Target, a nucleotidyltransferase domain-containing protein from Myxococcota: MDAEHIAGVPRPPGPGGRPSTPLDVRPLRVLLERIEARFHPEQVWLFGSRARGEASPDSDWDLLVVVPDSLLDVDLDPVVAWRLQRGSGVRADVIPCRASEFRSDRDTVNTIAYSATHDGFRLDER

Starting antibody Fv: VH: EVQLVQSGAEVKKPGESLKISCKGSGYTSDNFFIAWVRQMPGKGLEWMGMIWMRFLITRYSPSFQGQVTISADKSITTAYLQWSSLKASDTAMYYCARVDRDGGSAMDYWGQGTLVTVSS VL: DIVMTQTPLSSPVTLGQPASISCRSSQSLVDEDGFTYLSWLQQRPGQPPRLLIYKVSNRFSGVPDRFSGSGAGTDFTLKISRVEAEDVGVYYCMQNLYDPFTFGGGTKVEIK

Predicted structure:
């Protein structure tokens, strides 16, 4: 069964940044819909313990949301990001970042963008 | 015991810098915010901003944006509030408070306060 | 910014009698999740604030059951069923739905 046939669940990226076993992201469906509506992101990445295969059932879902540089600073408010996950069915950390910051940071160790691109999964379609 | 312990009272002159601290203990999660709240003498409470301890992401009230810096050292579970150049109008009590990320108990635990006095 | 208006400013109360404090917000405090993000804080003389009530009516851990909250939309009430000497202080409502978080101006409860 093709992962793209499962309603709204993105196909995880291949080797180099994540395990080959498909990660079940169906619990994120509501949250991902809200992220799309609020931010119209260029990319969405799963990172953290769930992406590394180190998660317990109680682990948060860590999402890096790469947004257009044109979004205003007020639209990147962590209170807004925190509120998106409330009532979505998961406990999640939603971290927006600008596309230019993402490109600058993804090669810099100890940044969230580095962790996402080296240990994470891309959740959106290209 | 969840506790937030703040640094001691400060007496300063205008133009001096200052960094005060708020150290948390009695909990293991870092997935919460630490807010800073100002109380001017004889006045009510004002939210200054907060820092998300897990990711060190800050948000400032528009009234305080550019006036203070909020930061943290998560290895010692400590948040900071700092001024580069104090004014007499910064004389106030400053509280830190924990904000529960999951939306239940906003500002559920408070520090004891740090009195900052700025006078010539 | 959301304006939080408290009444009365001062509430002298005889020991053992009830007290009631009102808070009105300039906008609805109901979020898309259906919850209302209104809290009540108590500040005793010389002490930091402490949380009494969150999400309108939920008592925080360790808060006596003589404290209760109610309300909807923009109008909220804190009640103390039988005021005790230790209840002297200033009570603040607070909203944490909209940035910046904002507080009411406070209501001083005192024993007459």
């Amino acid at each position: 069964m093709d992962a793209e046939h499962i309603a709204g669940v993105p196909r995880p990226p291949g080797p180099g940044g994540r395990p080959s076993t498909p990660l079940d992201v169906r619990p994120l469906r509501v949250l991902l819909e809200r992220i799309e509506a609020r931010f119209h992101p260029e990319q969405v990445w799963l990172f953290g313990s769930r992406a590394r295969g180190e998660a317990s059932p109680d682990s948060d879902w860590d999402l890096l949301v790469v947004v257009p540089d044109s979004l205003l600073d007020v639209d990147l408010d962590p209170v807004v990001a925190w509120r998106l996950q409330r009532g979505s069915g998961v406990r999640a950390d939603v971290i927006p970042c600008r596309a230019s910051e993402f490109r600058s940071d993804r090669d810099t160790v100890n940044t969230i963008a580095y962790s996402a691109t080296h240990d994470g999964f891309r959740l959106d379609e290209r | 015991e969840v506790q937030l312990v703040q640094s001691g009272a400060e007496v300063k002159k205008p133009g001096e810098s200052l960094k005060i601290s708020c150290k948390g203990s009695g909990y293991t999660s870092d997935n919460f915010f630490i807010a800073w709240v100002r109380q001017m003498p004889g006045k009510g409470l004002e939210w200054m901003g907060m820092i998300w301890m897990r990711f060190l992401i800050t948000r400032y009230s528009p009234s305080f944006q550019g006036q203070v810096t909020i930061s943290a050292d998560k290895s010692i579970t400590t948040a900071y509030l700092q001024w580069s150049s104090l004014k007499a109008s910064d004389t106030a009590m400053y509280y830190c408070a924990r904000v529960d990320r999951d939306g239940g108990s906003a500002m559920d635990y408070w520090g004891q306060g740090t009195l900052v006095t700025v006078s010539s | 910014d959301i304006v939080m208006t408290q009444t009365p400013l001062s509430s002298p109360v005889t020991l053992g009698q009830p007290a009631s404090i009102s808070c009105r917000s300039s906008q609805s405090l109901v979020d898309e999740d259906g919850f209302t993000y209104l809290s009540w804080l108590q500040q005793r003389p010389g002490q930091p604030p402490r949380l009494l009530i969150y999400k309108v009516s939920n008592r925080f851990s360790g808060v006596p059951d003589r404290f209760s909250g109610s309300g909807a939309g923009t109008d909220f009430t804190l009640k103390i069923s039988r005021v005790e000497a230790e209840d002297v202080g200033v009570y603040y409502c607070m909203q944490n739905l909209y940035d910046p978080f904002t507080f009411g101006g406070g209501t001083k409860v005192e024993i007459k």

The site on the target combines a helical stretch bearing Asp77, Pro78, Val79, Trp82 and Arg83 with strand residues Asp62, Arg91, Asp93 and Ile95. Phe47, Asp60, Asp73, Arg86 and Ile112 also contribute. Antibody residues are labelled heavy or light, and numbering runs sequentially along each chain.

All structures and binding outcomes here come from computation, and none has been measured. Each design is compared with the reference, the best design so far. The first reference is the starting Fv, which cannot be placed reliably on the target.

## Design 1: heavy R101L

Heavy R101L is inferior by the score. It replaces a positive charge in CDR-H3 with a hydrophobic side chain, but neither version has a dependable pose from which to read contacts.

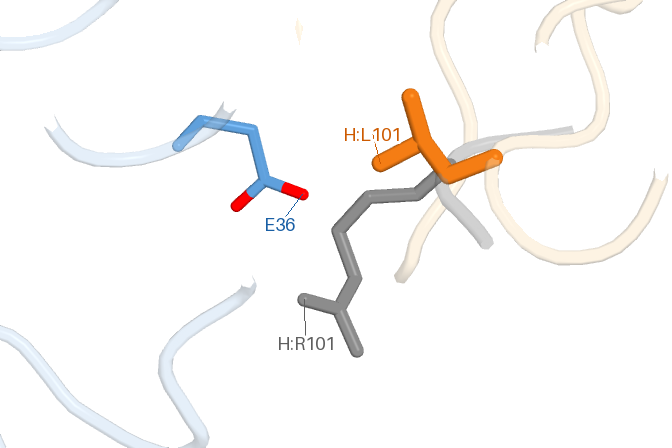
Heavy R101L near target Glu36, with the old binder laid onto the new pose (old side chain gray, new one orange, target residues blue). Dashes in these pictures mark polar contacts in a single prediction; the text follows the consensus of the predictions, so the two can differ.

## Design 2: heavy I57L + light L97F

With heavy I57L + light L97F, computed binding goes down. One mutation moves a side-chain branch in CDR-H2 and the other adds a ring to CDR-L3. Their effects cannot be separated, and the pose stays uncertain.

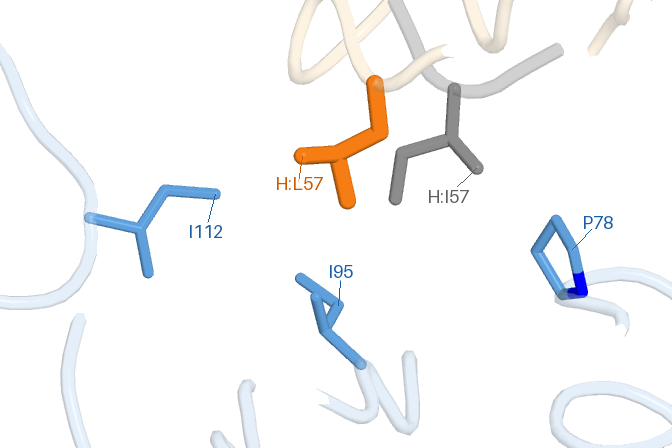
Heavy I57L with target Pro78, Ile95 and Ile112.

## Design 3: heavy R101F

Heavy R101F lowers computed binding. An aromatic ring, like leucine, fails to substitute for arginine, though no trustworthy contacts show why.

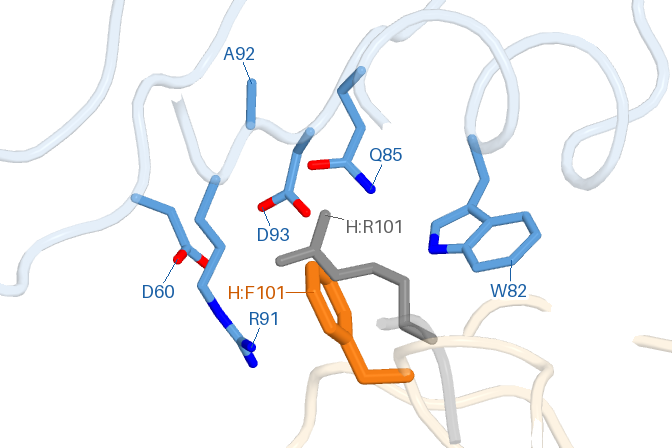
Heavy R101F with target residues including Trp82, Arg91 and Asp93.

## Design 4: heavy T58Y

Heavy T58Y is inferior by the score. A small polar residue in CDR-H2 becomes a bulky aromatic one, and the placement remains unresolved.

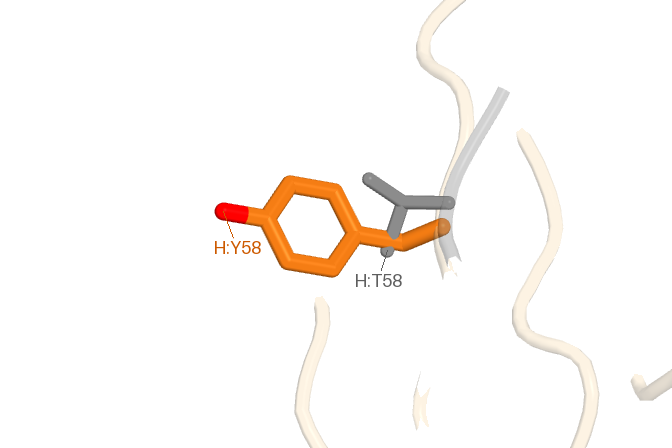
Heavy T58Y, with no target residue close enough to draw.

## Design 5: heavy D102V

For heavy D102V, computed binding goes down. CDR-H3 trades a carboxylate for a branched hydrophobic group, with no reliable pose to explain the cost.

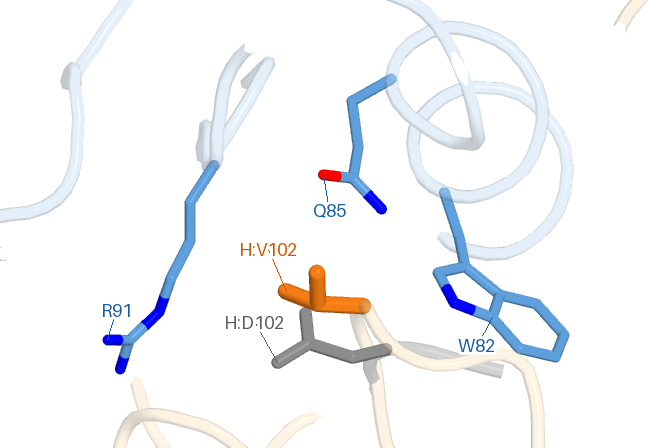
Heavy D102V with target Trp82, Gln85 and Arg91.

## Design 6: heavy F55L

Heavy F55L scores as inferior to the reference. This CDR-H2 position stays hydrophobic but loses its ring, and its contacts remain uncertain.

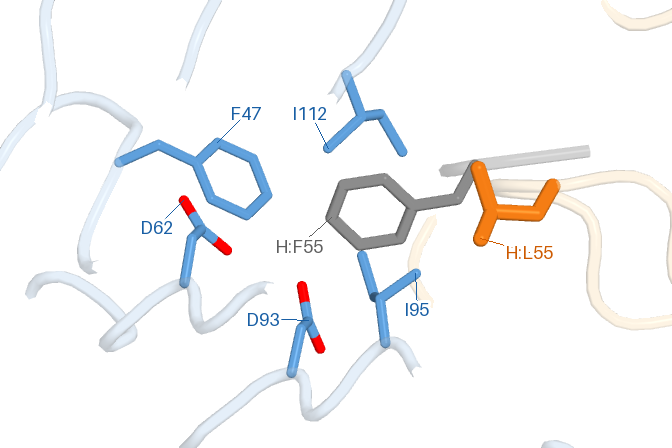
Heavy F55L with target residues including Phe47, Ile95 and Ile112.

## Design 7: heavy R54L

Heavy R54L brings computed binding down. Losing a positive charge from CDR-H2 may be responsible, although neither pose is firm enough to identify a partner.

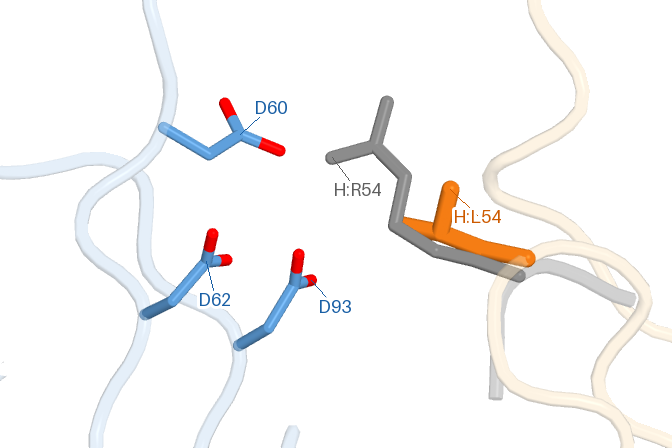
Heavy R54L with target Asp60, Asp62 and Asp93.

## Design 8: heavy R101S

Heavy R101S is inferior by the score, again without a settled pose. Small polar, aliphatic and aromatic replacements all fall short, suggesting that arginine's charge or reach matters. The starting Fv remains the reference.

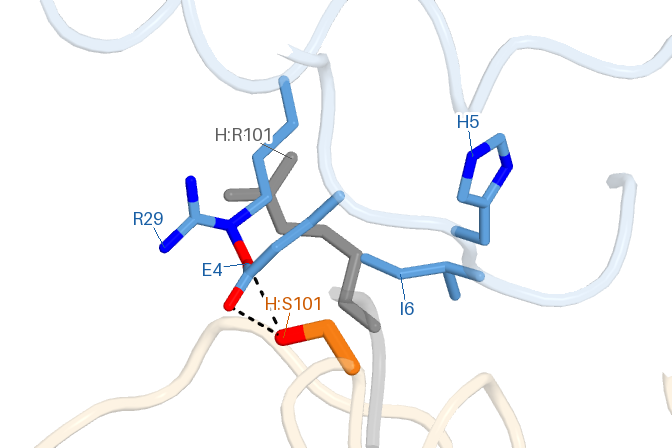
Heavy R101S near target Glu4, His5, Ile6 and Arg29, with the old binder laid onto the new pose.

## Design 9: heavy R54K + light Y98V

Heavy R54K + light Y98V is far superior by the score and becomes the reference. The previously unplaced Fv now adopts a well-defined pose. Heavy Lys54 forms salt bridges with target Asp60, Asp62 and Asp93, while light Val98 in CDR-L3 only grazes target Asp77, Val80 and Arg83.

Lysine's compact ammonium group may fit the acidic cluster better than arginine's broad guanidinium, whereas leucine offers it no charge at all. Removing the bulky light-chain tyrosine could also let CDR-L3 approach the helix. Because the mutations arrive together, neither can be credited alone.

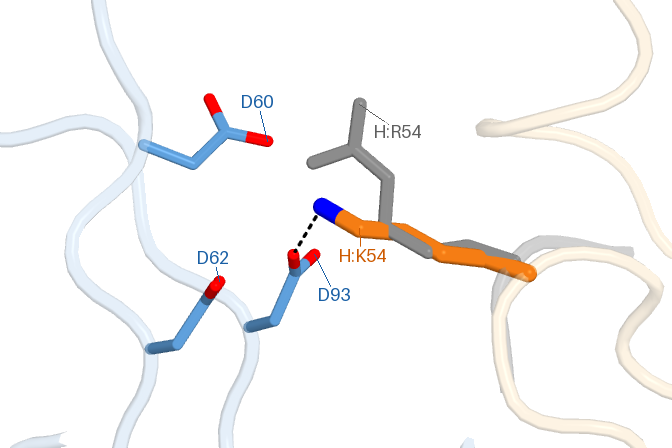
Heavy R54K with target Asp60, Asp62 and Asp93.

## Design 10: heavy R101L

On the new reference, heavy R101L sends computed binding sharply down. Heavy Arg101 lies against target Trp82 and forms a salt bridge with Asp93; with leucine, the pose is no longer reliable. Leucine could supply hydrophobic contact but cannot pair with the acid, which plausibly explains the loss.

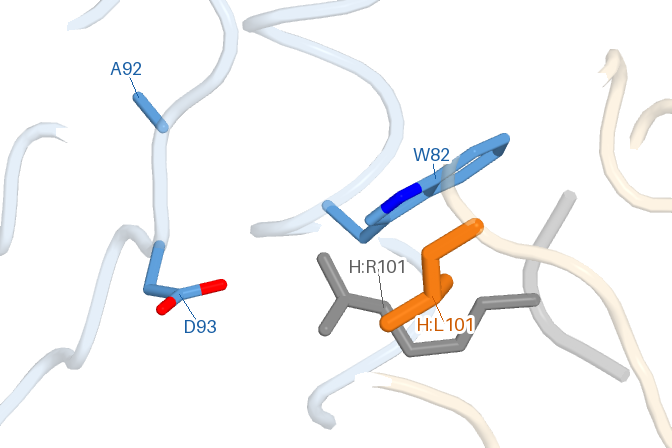
Heavy R101L with target Trp82, Ala92 and Asp93.

## Design 11: heavy D102V

Heavy D102V is far inferior by the score. Heavy Asp102 only brushes target Trp82 in the reference, yet valine leaves the Fv without a clear placement. So slight a contact does not explain the result, and the aspartate may instead support the loop's shape or charge balance.

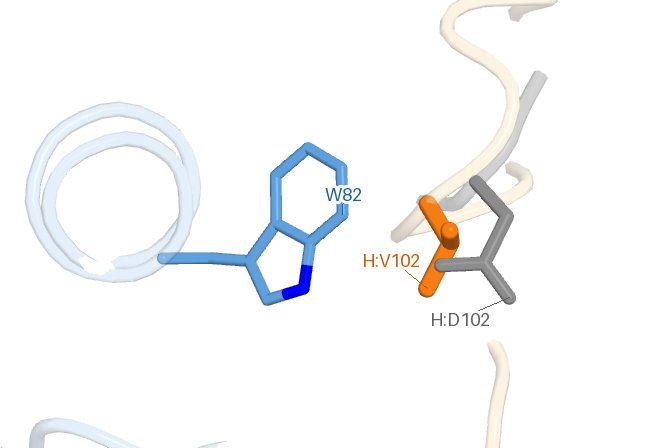
Heavy D102V near target Trp82, with the variant laid onto the reference pose.

## Design 12: heavy R101Y

With heavy R101Y, computed binding falls steeply and the pose becomes uncertain. Tyrosine could in principle stack on target Trp82, but it cannot reproduce arginine's salt bridge to Asp93. All the replacements tried here are neutral, which points to a need for the positive charge.

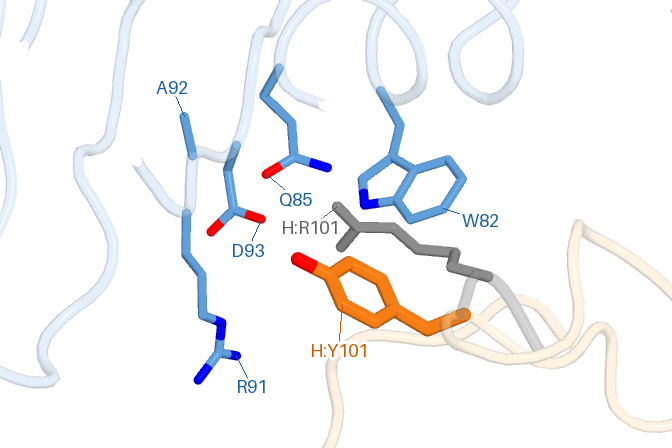
Heavy R101Y near target Trp82, Arg91 and Asp93, with the variant laid onto the reference pose.

## Design 13: heavy G103L

Heavy G103L is superior by the score and is carried forward. Neither glycine nor leucine at this CDR-H3 position makes a persistent contact with the target, so the gain has no direct explanation. Leucine may restrict a flexible loop and help position heavy Arg101.

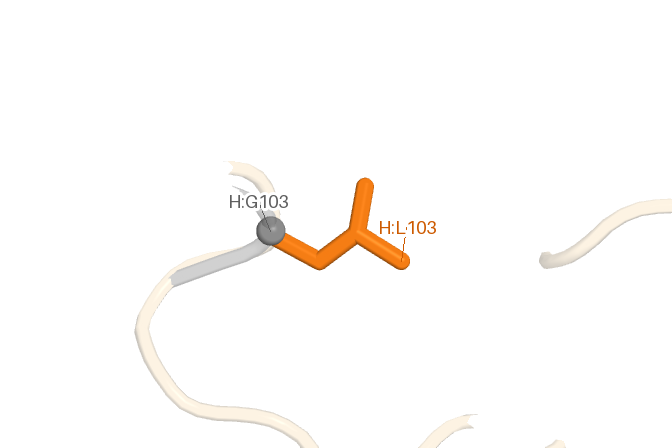
Heavy G103L, with no target residue near enough to draw.

## Design 14: heavy R59G

Heavy R59G takes computed binding down. Heavy Arg59 in CDR-H2 forms a salt bridge with target Asp73, hydrogen-bonds to its backbone and rests against Asp77 and Pro78. Glycine keeps none of these contacts.

Elsewhere, heavy Phe33 gains packing against target Trp82 but loses Val79, heavy Trp52 loses target Pro78, and light Asp31 stops packing against target Arg83. The arginine therefore appears to anchor this edge of the interface.

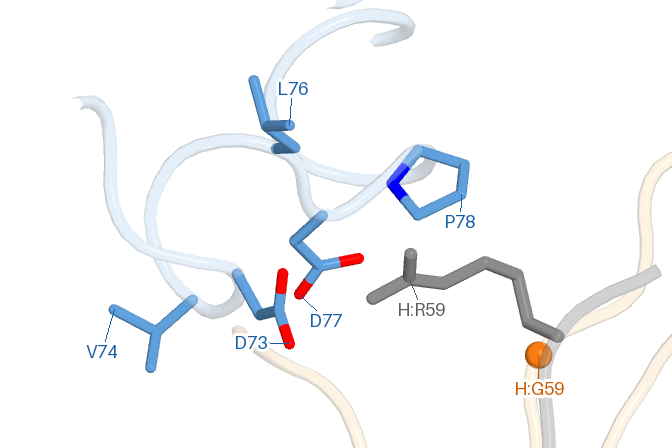
Heavy R59G with target residues including Asp73, Asp77 and Pro78.

## Design 15: heavy F55L

Heavy F55L is far inferior to the current reference by the score. Heavy Phe55 sits against target Phe47, Asp93, Ile95 and Ile112, whereas the leucine variant cannot be placed with confidence. This mostly hydrophobic patch seems to need the broad, flat surface of a ring.

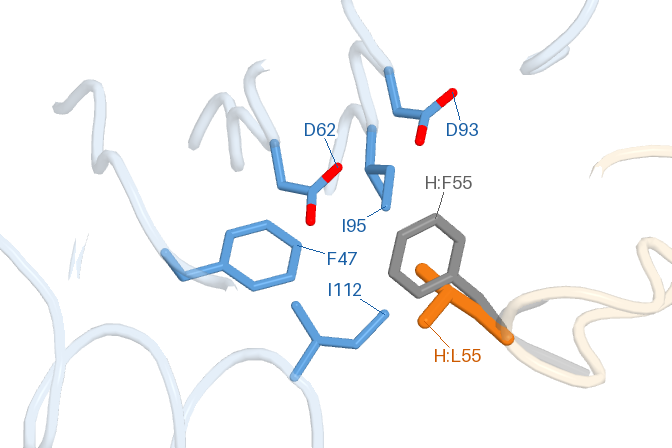
Heavy F55L near target Phe47, Ile95 and Ile112, with the variant laid onto the reference pose.

## Design 16: light D99T

With light D99T, computed binding goes up, and the design becomes the reference. Light Asp99 in CDR-L3 contacts target Asp77 and makes a backbone hydrogen bond to it, at the cost of bringing two negative charges together. Threonine keeps the packing and backbone bond, adds a further hydrogen bond to Asp77 and touches target Val79. Replacing repulsion with a hydrogen bond probably accounts for the gain.

Heavy Phe33 and Trp52 also gain packing against target Trp82, giving up target Val79 and Pro78, respectively.

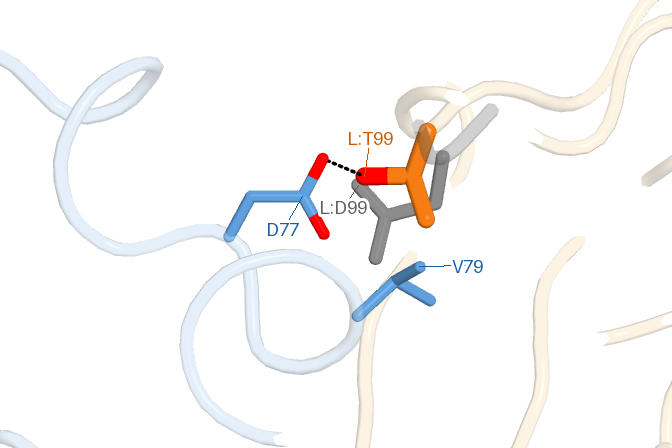
Light D99T with target Asp77 and Val79.

## Design 17: heavy W52H

Heavy W52H leaves computed binding essentially unchanged and is not retained. Heavy Trp52 in CDR-H2 lies against target Trp82, Asp93 and Ile95, while the smaller histidine only skims Trp82. Heavy Arg101 gains a hydrogen bond to the backbone of target Trp82, and heavy Lys54 loses its salt bridge to target Asp60. These contacts do not readily explain why the lost packing costs so little.

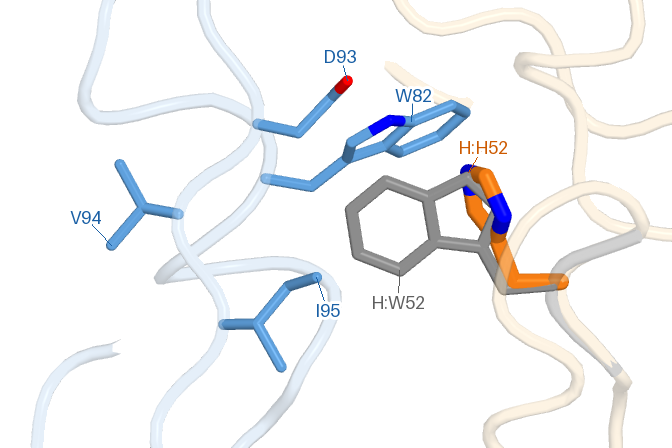
Heavy W52H with target Trp82, Asp93, Val94 and Ile95.

## The best design and what the target favors

Design 16 ranks best, carrying heavy R54K + heavy G103L + light Y98V + light D99T. It is far superior to the start by the score, and its interface is predicted with confidence.

Final sequence: VH: EVQLVQSGAEVKKPGESLKISCKGSGYTSDNFFIAWVRQMPGKGLEWMGMIWMKFLITRYSPSFQGQVTISADKSITTAYLQWSSLKASDTAMYYCARVDRDLGSAMDYWGQGTLVTVSS VL: DIVMTQTPLSSPVTLGQPASISCRSSQSLVDEDGFTYLSWLQQRPGQPPRLLIYKVSNRFSGVPDRFSGSGAGTDFTLKISRVEAEDVGVYYCMQNLVTPFTFGGGTKVEIK

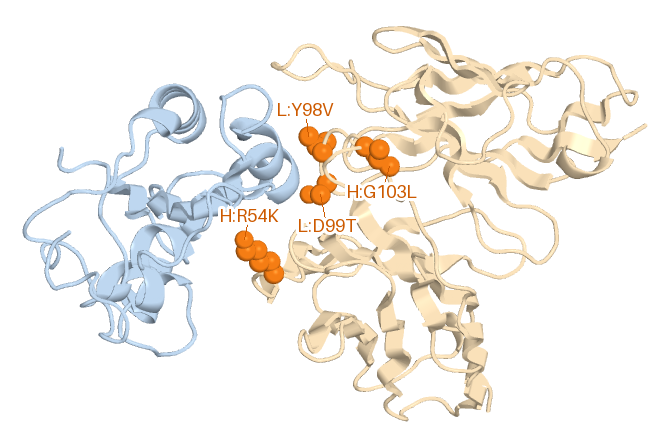
The final complex, with the target pale blue, the binder pale orange and side chains that differ from the start as orange spheres.

The predictions favor positive side chains facing the target's acids: heavy Lys54 at Asp60, Asp62 and Asp93, heavy Arg101 at Asp93 beside Trp82, and heavy Arg59 at Asp73. The preference for lysine over arginine at heavy 54 is seen only together with valine at light 98. They also favor an aromatic heavy Phe55 on the hydrophobic patch and a small, neutral hydrogen-bonding residue at light 99. In CDR-H3, leucine is preferred to glycine at heavy 103, and aspartate to valine at heavy 102, which pairs with target Arg91 in the final model. Heavy 52 tolerates histidine in place of tryptophan.

The changes the predictions disfavor are removing the charges at heavy 54, 59, 101 or 102, reducing heavy Phe55 to leucine, and placing an acid beside target Asp77.